The target is a spore coat protein from an unclassified Bacillus, possibly a single domain of it.

Target sequence: MVNYINKPQSSLYTILEMIREKKEVIPFCLITPNGNLFNTVSVNGRFGTVYSPVFTMKELDRESGCLVLNVLIPVDMEGCPVEIGSDLYSLLFTKDHITMNVDCLCGIIPLPPELINRYLPIPEPKCK

Starting binder sequence: NEEEEIEELEKELEELLQKVLSGEIELTKETKERIFDLYMEIIRKRGVNLDIDGINEEYMMDFFIKFLLLLLNQ

Modelled complex:
Amino acid sequence: MVNYINKPQSSLYTILEMIREKKEVIPFCLITPNGNLFNTVSVNGRFGTVYSPVFTMKELDRESGCLVLNVLIPVDMEGCPVEIGSDLYSLLFTKDHITMNVDCLCGIIPLPPELINRYLPIPEPKCK
Amino acid sequence: NEEEEIEELEKELEELLQKVLSGEIELTKETKERIFDLYMEIIRKRGVNLDIDGINEEYMMDFFIKFLLLLLNQ
């Protein structure tokens, strides 16, 4: 399977370094070897336990392959967390980080930066 | 099947991006729209559905296409 999303490991390191160097904060999803999106858990006092496939980069150590990711929560127009496959309207930052090795990844799906903190129509969402 | 459809779309997108990089085709508004539509359909089939209504489409397409070209050129 050859495509721009699924890159060789050496290319993935270069792509991640390029994302790190951009002035814009670029959100992205990550593809694992089984073809699925990588998901992690965020435990959040506002939303409880939420699984998220969307990240931004916090740190990358190319020598070790250590990648530290900030976890974002995908939400709908009401500010409620959404599941994979539902319409994603905005991305909210959490204080959560996850550390992994780039060697565990097969690809990357960049998302539009405009989704980060996209203005919600409801100023204080009460989605529970 | 769904995986074969994704692979076909991904191949079409890669070929189109490579033609733009080589200068074989110009990055006209029509070509930008085709690249963007392909990308959005590919990620939708992988489970990523974006609600982009109300976002400046032209600005978003230009950013994404430049980023996709950069990714391919690696």
């Amino acid at each position: 399977m050859v495509n721009y999303i699924n890159k060789p490991q050496s290319s993935l390191y270069t792509i991640l370094e390029m994302i790190r160097e951009k002035k814009e904060v670029i959100p992205f999803c990550l593809i694992t070897p089984n073809g699925n999106l990588f998901n992690t858990v965020s435990v959040n006092g506002r939303f409880g336990t939420v699984y998220s496939p969307v990240f931004t980069m916090k740190e990358l150590d190319r020598e070790s392959g250590c990648l530290v990711l900030n976890v974002l929560i995908p939400v709908d127009m009401e500010g409620c967390p959404v599941e994979i496959g539902s319409d994603l309207y905005s991305l909210l930052f959490t204080k959560d980080h996850i550390t992994m090795n780039v060697d565990c990844l097969c690809g990357i799906i960049p998302l539009p930066p405009e989704l980060i903190n996209r203005y919600l129509p409801i100023p204080e969402p009460k989605c529970k | 099947n769904e995986e074969e459809e994704i692979e076909e779309l991904e191949k079409e997108l890669e070929e189109l991006l490579q033609k733009v990089l080589s200068g074989e085709i110009e990055l006209t508004k029509e070509t930008k729209e085709r690249i963007f539509d392909l990308y959005m359909e590919i990620i939708r089939k992988r489970g990523v559905n974006l609600d982009i209504d109300g976002i400046n489409e032209e600005y978003m397409m230009d950013f994404f296409i430049k980023f996709l070209l950069l990714l391919l050129n690696q």

All structures and outcomes here are computed predictions, and none has been measured.

## Step 1: Y39W

After Y39W, the predicted interface is less stable than that of the baseline, the best design so far. In the binder's second helix, Y39 lies against target Y4 and hydrogen-bonds to the backbone of target P110. Tryptophan rests on I109 and P110 but keeps neither original interaction. Losing the tyrosine hydroxyl may cost more than the larger ring recovers. Y39 stays.

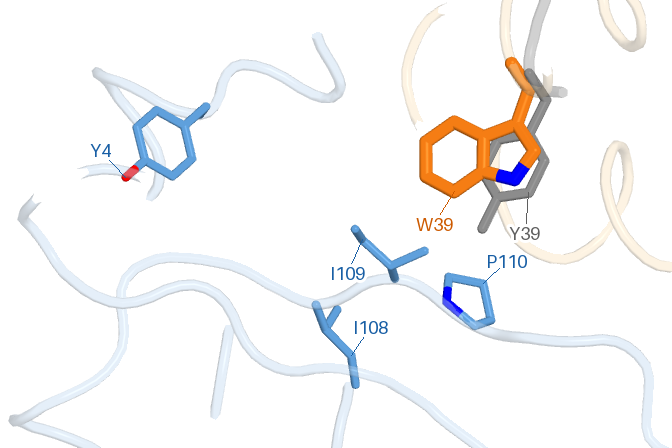
Y39W beside target Y4, I109 and P110, with the old side chain in gray, the new one in orange and target residues in blue. Throughout, dashed lines are the polar contacts of just the one model drawn; the description keeps to bonds found in a majority of the models.

## Step 2: N49R

With N49R in place, predicted binding is weaker than the baseline's. N49, in the binder loop between the second and third helices, hydrogen-bonds to the backbone of target G85 and pairs its own backbone with target L88. Arginine keeps that pairing, adds another with I84 and forms a salt bridge with D87, but loses the bond to G85. The charge pair apparently does not make up for the short amide's fit.

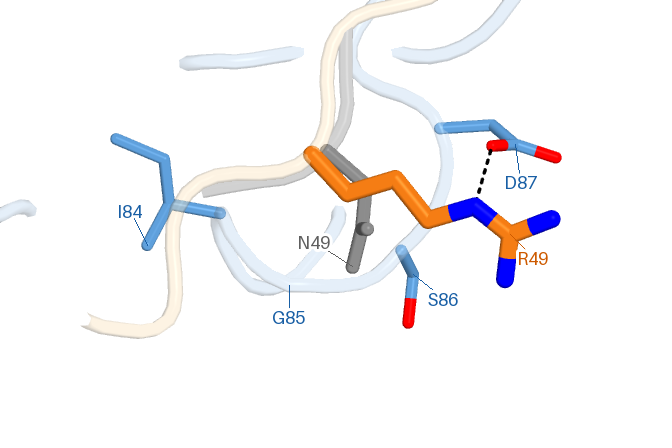
N49R with target I84, G85, S86 and D87.

## Step 3: N49Y

The prediction suggests that N49Y leaves affinity much lower. Tyrosine leans on target G85 and makes a backbone hydrogen bond with I84, but asparagine's hydrogen bonds to G85 and L88 both disappear. A bulky ring may sit poorly against this target loop, disturbing the backbone pairing.

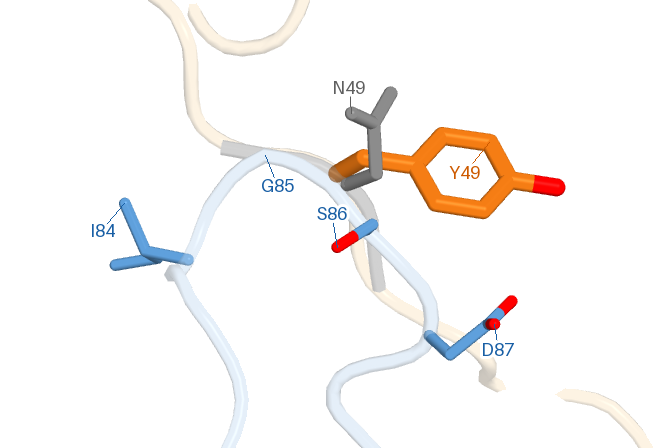
N49Y with target I84, G85, S86 and D87.

## Step 4: N49L

When modelled, N49L hurts binding badly. Leucine pairs its backbone with target I84 and L88 and touches G85 and D87, but its side chain cannot hydrogen-bond. The neighbouring binder G47 also loses its backbone bond to G85. Since leucine is close to asparagine in size, polarity probably matters here, which would also explain why arginine costs less. N49 stays.

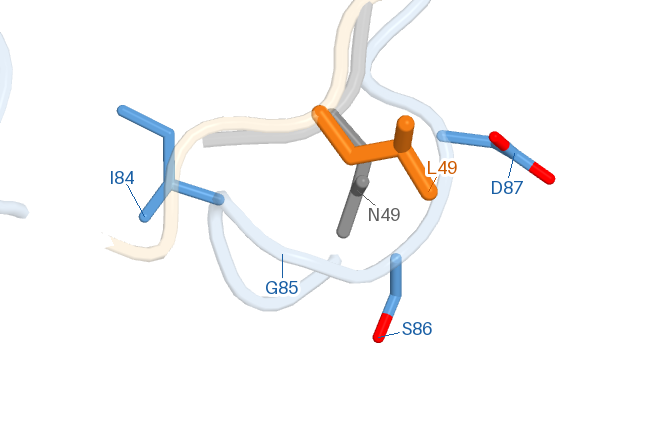
N49L with target I84, G85, S86 and D87.

## Step 5: I42R+F67M

With I42R+F67M, the binder's predicted hold loosens greatly. I42, in the second helix, only grazes target I5, whereas F67, in the third, sits among target I19, I26 and P110. The variant cannot be placed reliably on the target, so its contacts are unknown. Removing an aromatic ring from a hydrophobic patch is a plausible cause, but the added charge could also contribute.

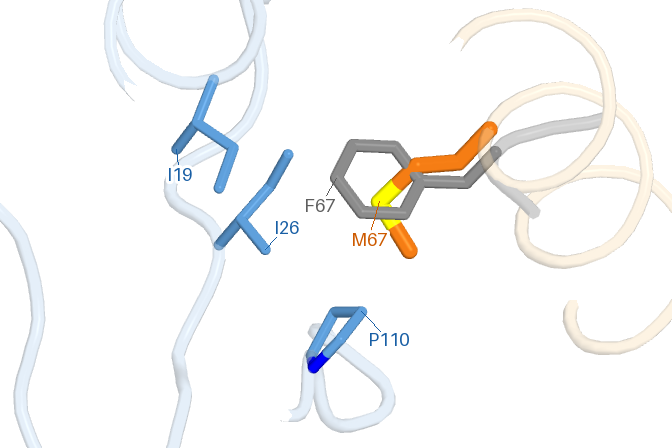
F67M with target I19, I26 and P110.

## Step 6: L13W

L13W on the binder sends predicted binding far below the baseline. L13, in the first helix, rests on target Y4. Tryptophan instead meets target S11, T14 and I15, and the binder docks in a different arrangement. The large ring may not fit the original one, so its new contacts are no simple addition to the interface.

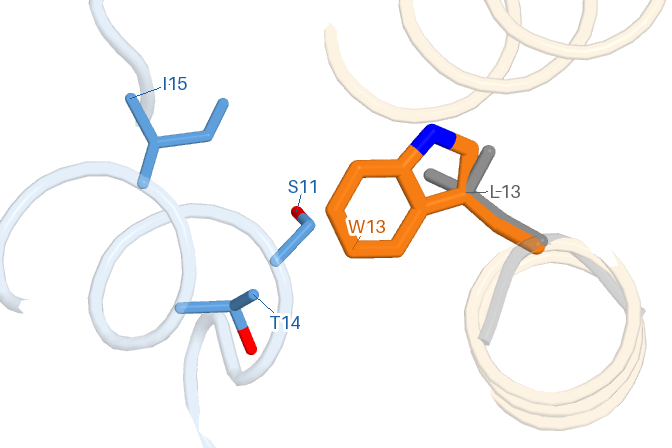
L13W with target S11, T14 and I15, the old binder laid onto the new pose.

## Step 7: V48I+L70E

The modelled interface after V48I+L70E is more stable. In the binder loop, V48 hardly reaches target C29, L37 and L111. Isoleucine, one carbon larger, settles against C29, L37, I84 and I109, seemingly filling a hydrophobic hollow. In the third helix, position 70 trades leucine's contact with target M18 for a salt bridge with target K22, while binder L71 picks up M18.

Both changes make chemical sense, but neither is tested alone, so the credit cannot be divided. The pair enters the baseline.

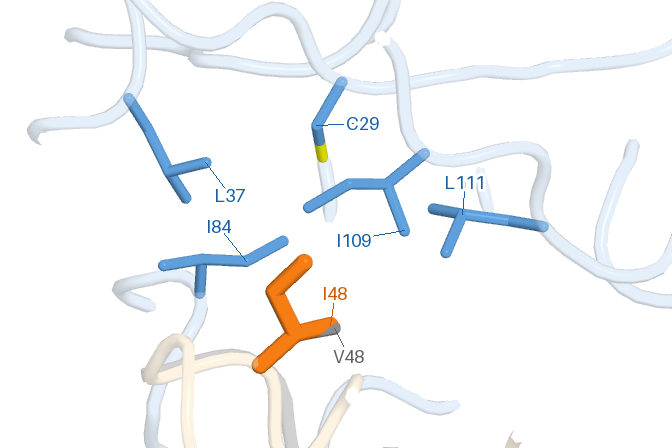
V48I with target C29, L37, I84, I109 and L111.

## Step 8: L50V

With L50V in place, computed binding is weaker than the baseline's. From the binder loop, L50 reaches target L88, P112 and L115. Valine retains only L115. It is just as nonpolar in character, but seems too short to span this patch.

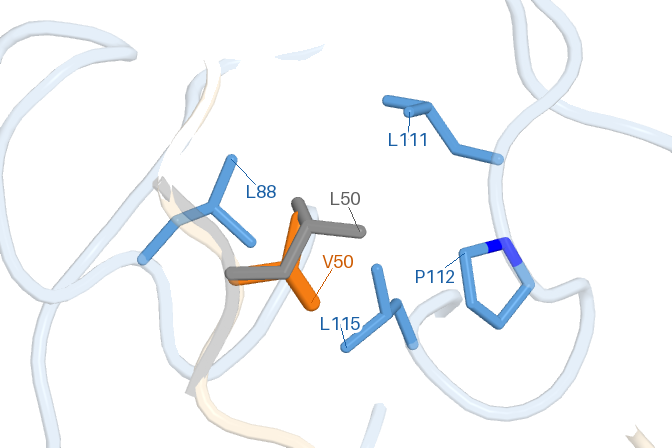
L50V with target L88, L111, P112 and L115.

## Step 9: L71A

It would seem that L71A leaves predicted affinity higher. Near the end of the binder's third helix, L71 contacts target I15 and M18. Alanine keeps M18, and binder E70 now lies against M18 too. A smaller, helix-favoring residue may let the helix settle closer, though the contacts do not establish this. A71 joins the baseline.

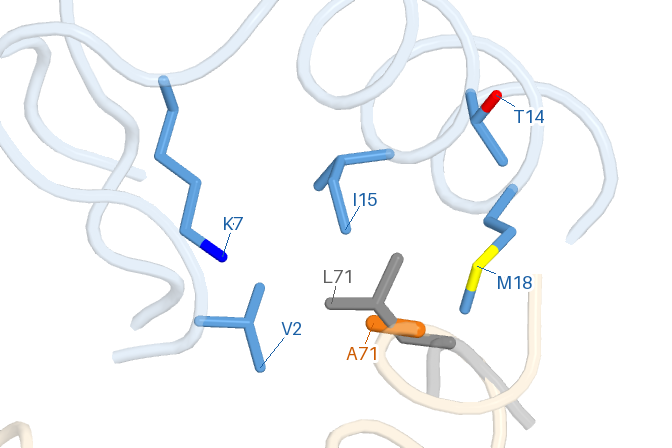
L71A with target K7, T14, I15 and M18.

## Step 10: D51K

Binding is computed for D51K, and the swap hurts it. D51, in the binder loop, touches target Y89 and uses its backbone to hydrogen-bond with target L88 and R118. Lysine preserves all of this and also reaches M77 and D87, so the contacts do not explain the decline. Reversing the charge near the positive R118 is one possible reason.

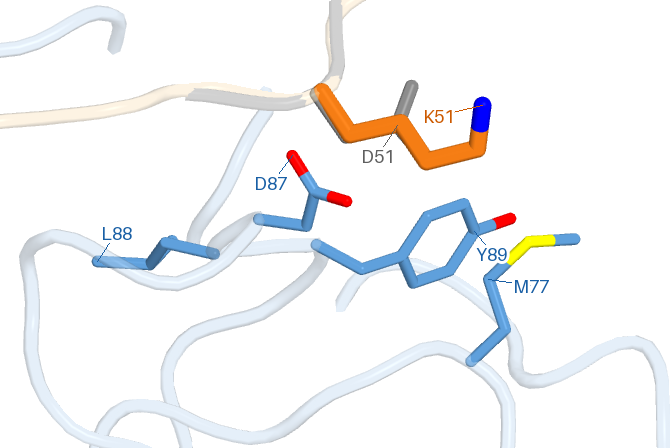
D51K with target M77, D87, L88 and Y89.

## Step 11: L50I

With L50I, the modelled hold on the target loosens sharply. Isoleucine keeps target P112 and L115 but loses L88. The disturbance spreads along the binder loop: I48 leaves target I84, and N49 loses its backbone bond to I84 and its contact with G85. Isoleucine and valine both branch next to the backbone, and this shape may suit the loop poorly. Matching leucine's size is apparently not enough.

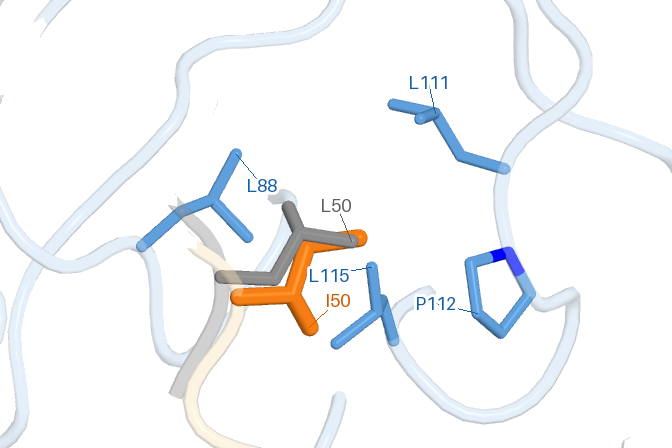
L50I with target L88, L111, P112 and L115.

## Step 12: N49P+F67K

N49P+F67K on the binder puts predicted binding far below the baseline. In the current baseline, N49 pairs its backbone with target I84 and L88 and hydrogen-bonds to D87, while F67 nestles among target I15, M18, I19 and P110. No trustworthy docking emerges for the variant. Proline lacks a backbone NH to donate, and lysine brings charge to a nonpolar site, so either swap could be responsible.

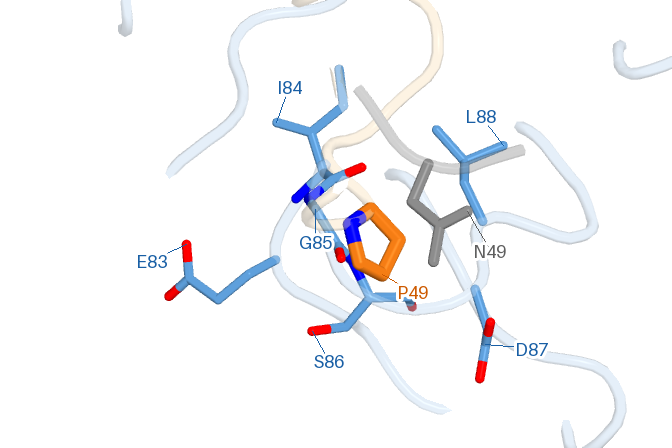
N49P with target I84, G85, D87 and L88, the variant laid onto the earlier design's pose.

## Step 13: F63K+E70F

After F63K+E70F, the predicted interface is less stable. In the third helix, F63 covers target I26 and P113, whereas lysine merely brushes P110 and P112. F70 gives up the salt bridge with target K22, although it hydrogen-bonds to K22 through its backbone and lies against K22, E24, I26 and P113.

The binder shifts, with I43 losing target I109 and I48 losing target L111. The new ring takes over the old ring's partners, but this apparently does not offset the combined losses.

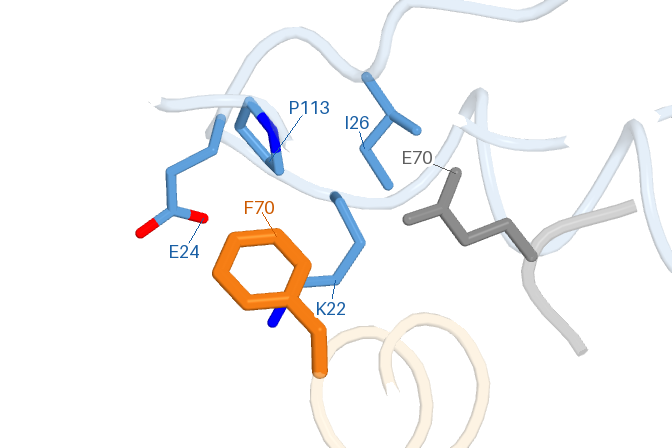
E70F with target K22, E24, I26 and P113, the old binder laid onto the new pose.

## Step 14: L50I+Q74W

With L50I+Q74W in place, binding is expected to be much weaker than the baseline's. I50 again loses target L88. At the binder's C-terminus, Q74 touches target T14, and tryptophan extends this to M18 and E21. L50I alone already causes a large predicted drop, so we learn only that the added ring does not rescue it.

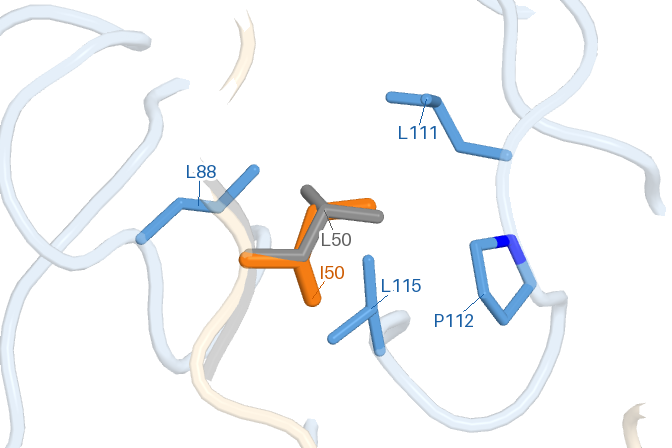
L50I with target L88, L111, P112 and L115.

## Step 15: E14A

The prediction suggests that E14A leaves affinity higher. Position 14 is in the binder's first helix, and neither residue has a lasting contact with the target. The changes appear in the binder loop: L50 moves from target L88 to L111, and I52 takes up L88 and L115. Meanwhile, I48 loses L111 and N49 loses its backbone bond with L88.

Alanine may steady the helix or remove an unhelpful charge, but the contacts give no direct explanation. A14 is carried forward.

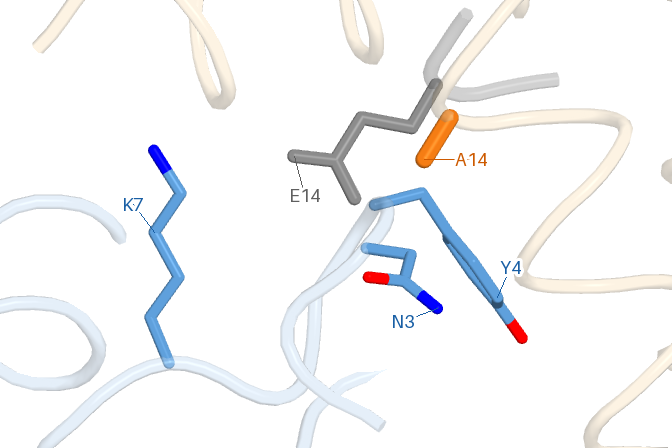
E14A with target N3, Y4 and K7.

## Step 16: K19R+D53G

When modelled, K19R+D53G hurts binding. Position 19, in the first helix, makes no consistent target contact with either residue. In the binder loop, G53 keeps the backbone hydrogen bond that D53 makes with target R118. The contacts thus leave the result unexplained. Glycine might make the loop too flexible, but its effect is not isolated.

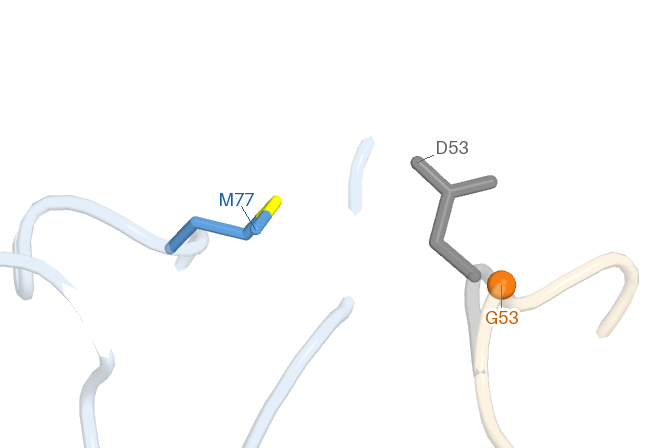
D53G with target M77.

## Step 17: L50I+I52L

With L50I+I52L, the predicted hold loosens markedly. In this baseline, L50 contacts target L111 and P112, and I52 contacts L88 and L115. After the swaps, I50 touches only L115, and L52 scarcely reaches R118. Binder N49 and D51 regain backbone bonds with L88, but I55 loses L115 and F63 loses P110 and P112. The loop's composition is unchanged, which suggests that the placement of each branched side chain matters. As in the earlier steps, L50I may account for much of the drop.

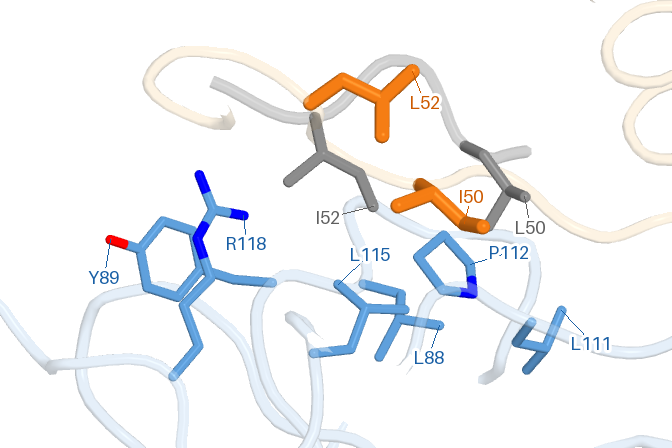
L50I+I52L with target L88, L111, P112, L115 and R118.

## What the target wants

The best design is the baseline from step 15, carrying E14A+V48I+L70E+L71A. It is predicted to bind far better than the starting design, and its interface is modelled with confidence.

Final binder sequence: NEEEEIEELEKELAELLQKVLSGEIELTKETKERIFDLYMEIIRKRGINLDIDGINEEYMMDFFIKFLLEALNQ

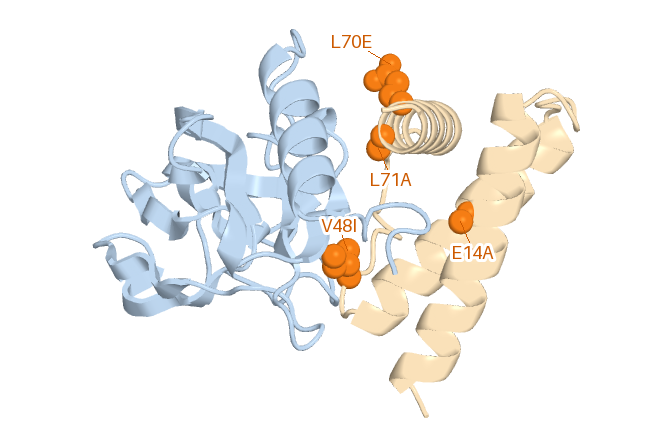
The whole final complex, with the target in pale blue, the binder in pale orange and side chains that differ from the start as orange spheres.

The predictions favor a binder loop that combines backbone hydrogen bonds with closely fitted nonpolar side chains. Binder G47 and N49 pair with target G85 and I84, while the backbones of D53 and G54 bond to target R118. Position 49 does best with the small, polar asparagine, and position 51 prefers aspartate to lysine. The favored packing puts binder I48 against target C29, L37, I84 and I109, L50 against L111 and P112, and I52 against L88 and L115.

On the third helix, the predictions favor keeping the aromatic F63 and F67 over the hydrophobic surface formed by target I15, M18, I19, I26 and P110 to P113, although both are changed only alongside other swaps. Binder F64 shares this surface and is untested. At its edge, the best design has an acidic E70 facing target K22 and a small A71 beside M18. Away from direct contact, alanine is preferred to glutamate at binder position 14.

The predictions argue against tryptophan at binder positions 13 and 39, bulky or nonpolar residues at 49, and valine or isoleucine at 50. Proline at 49 and lysine at 63 or 67 are also suspect, on the evidence of paired swaps. Extra contacts alone are a poor guide, since several variants gain them and still lose predicted affinity.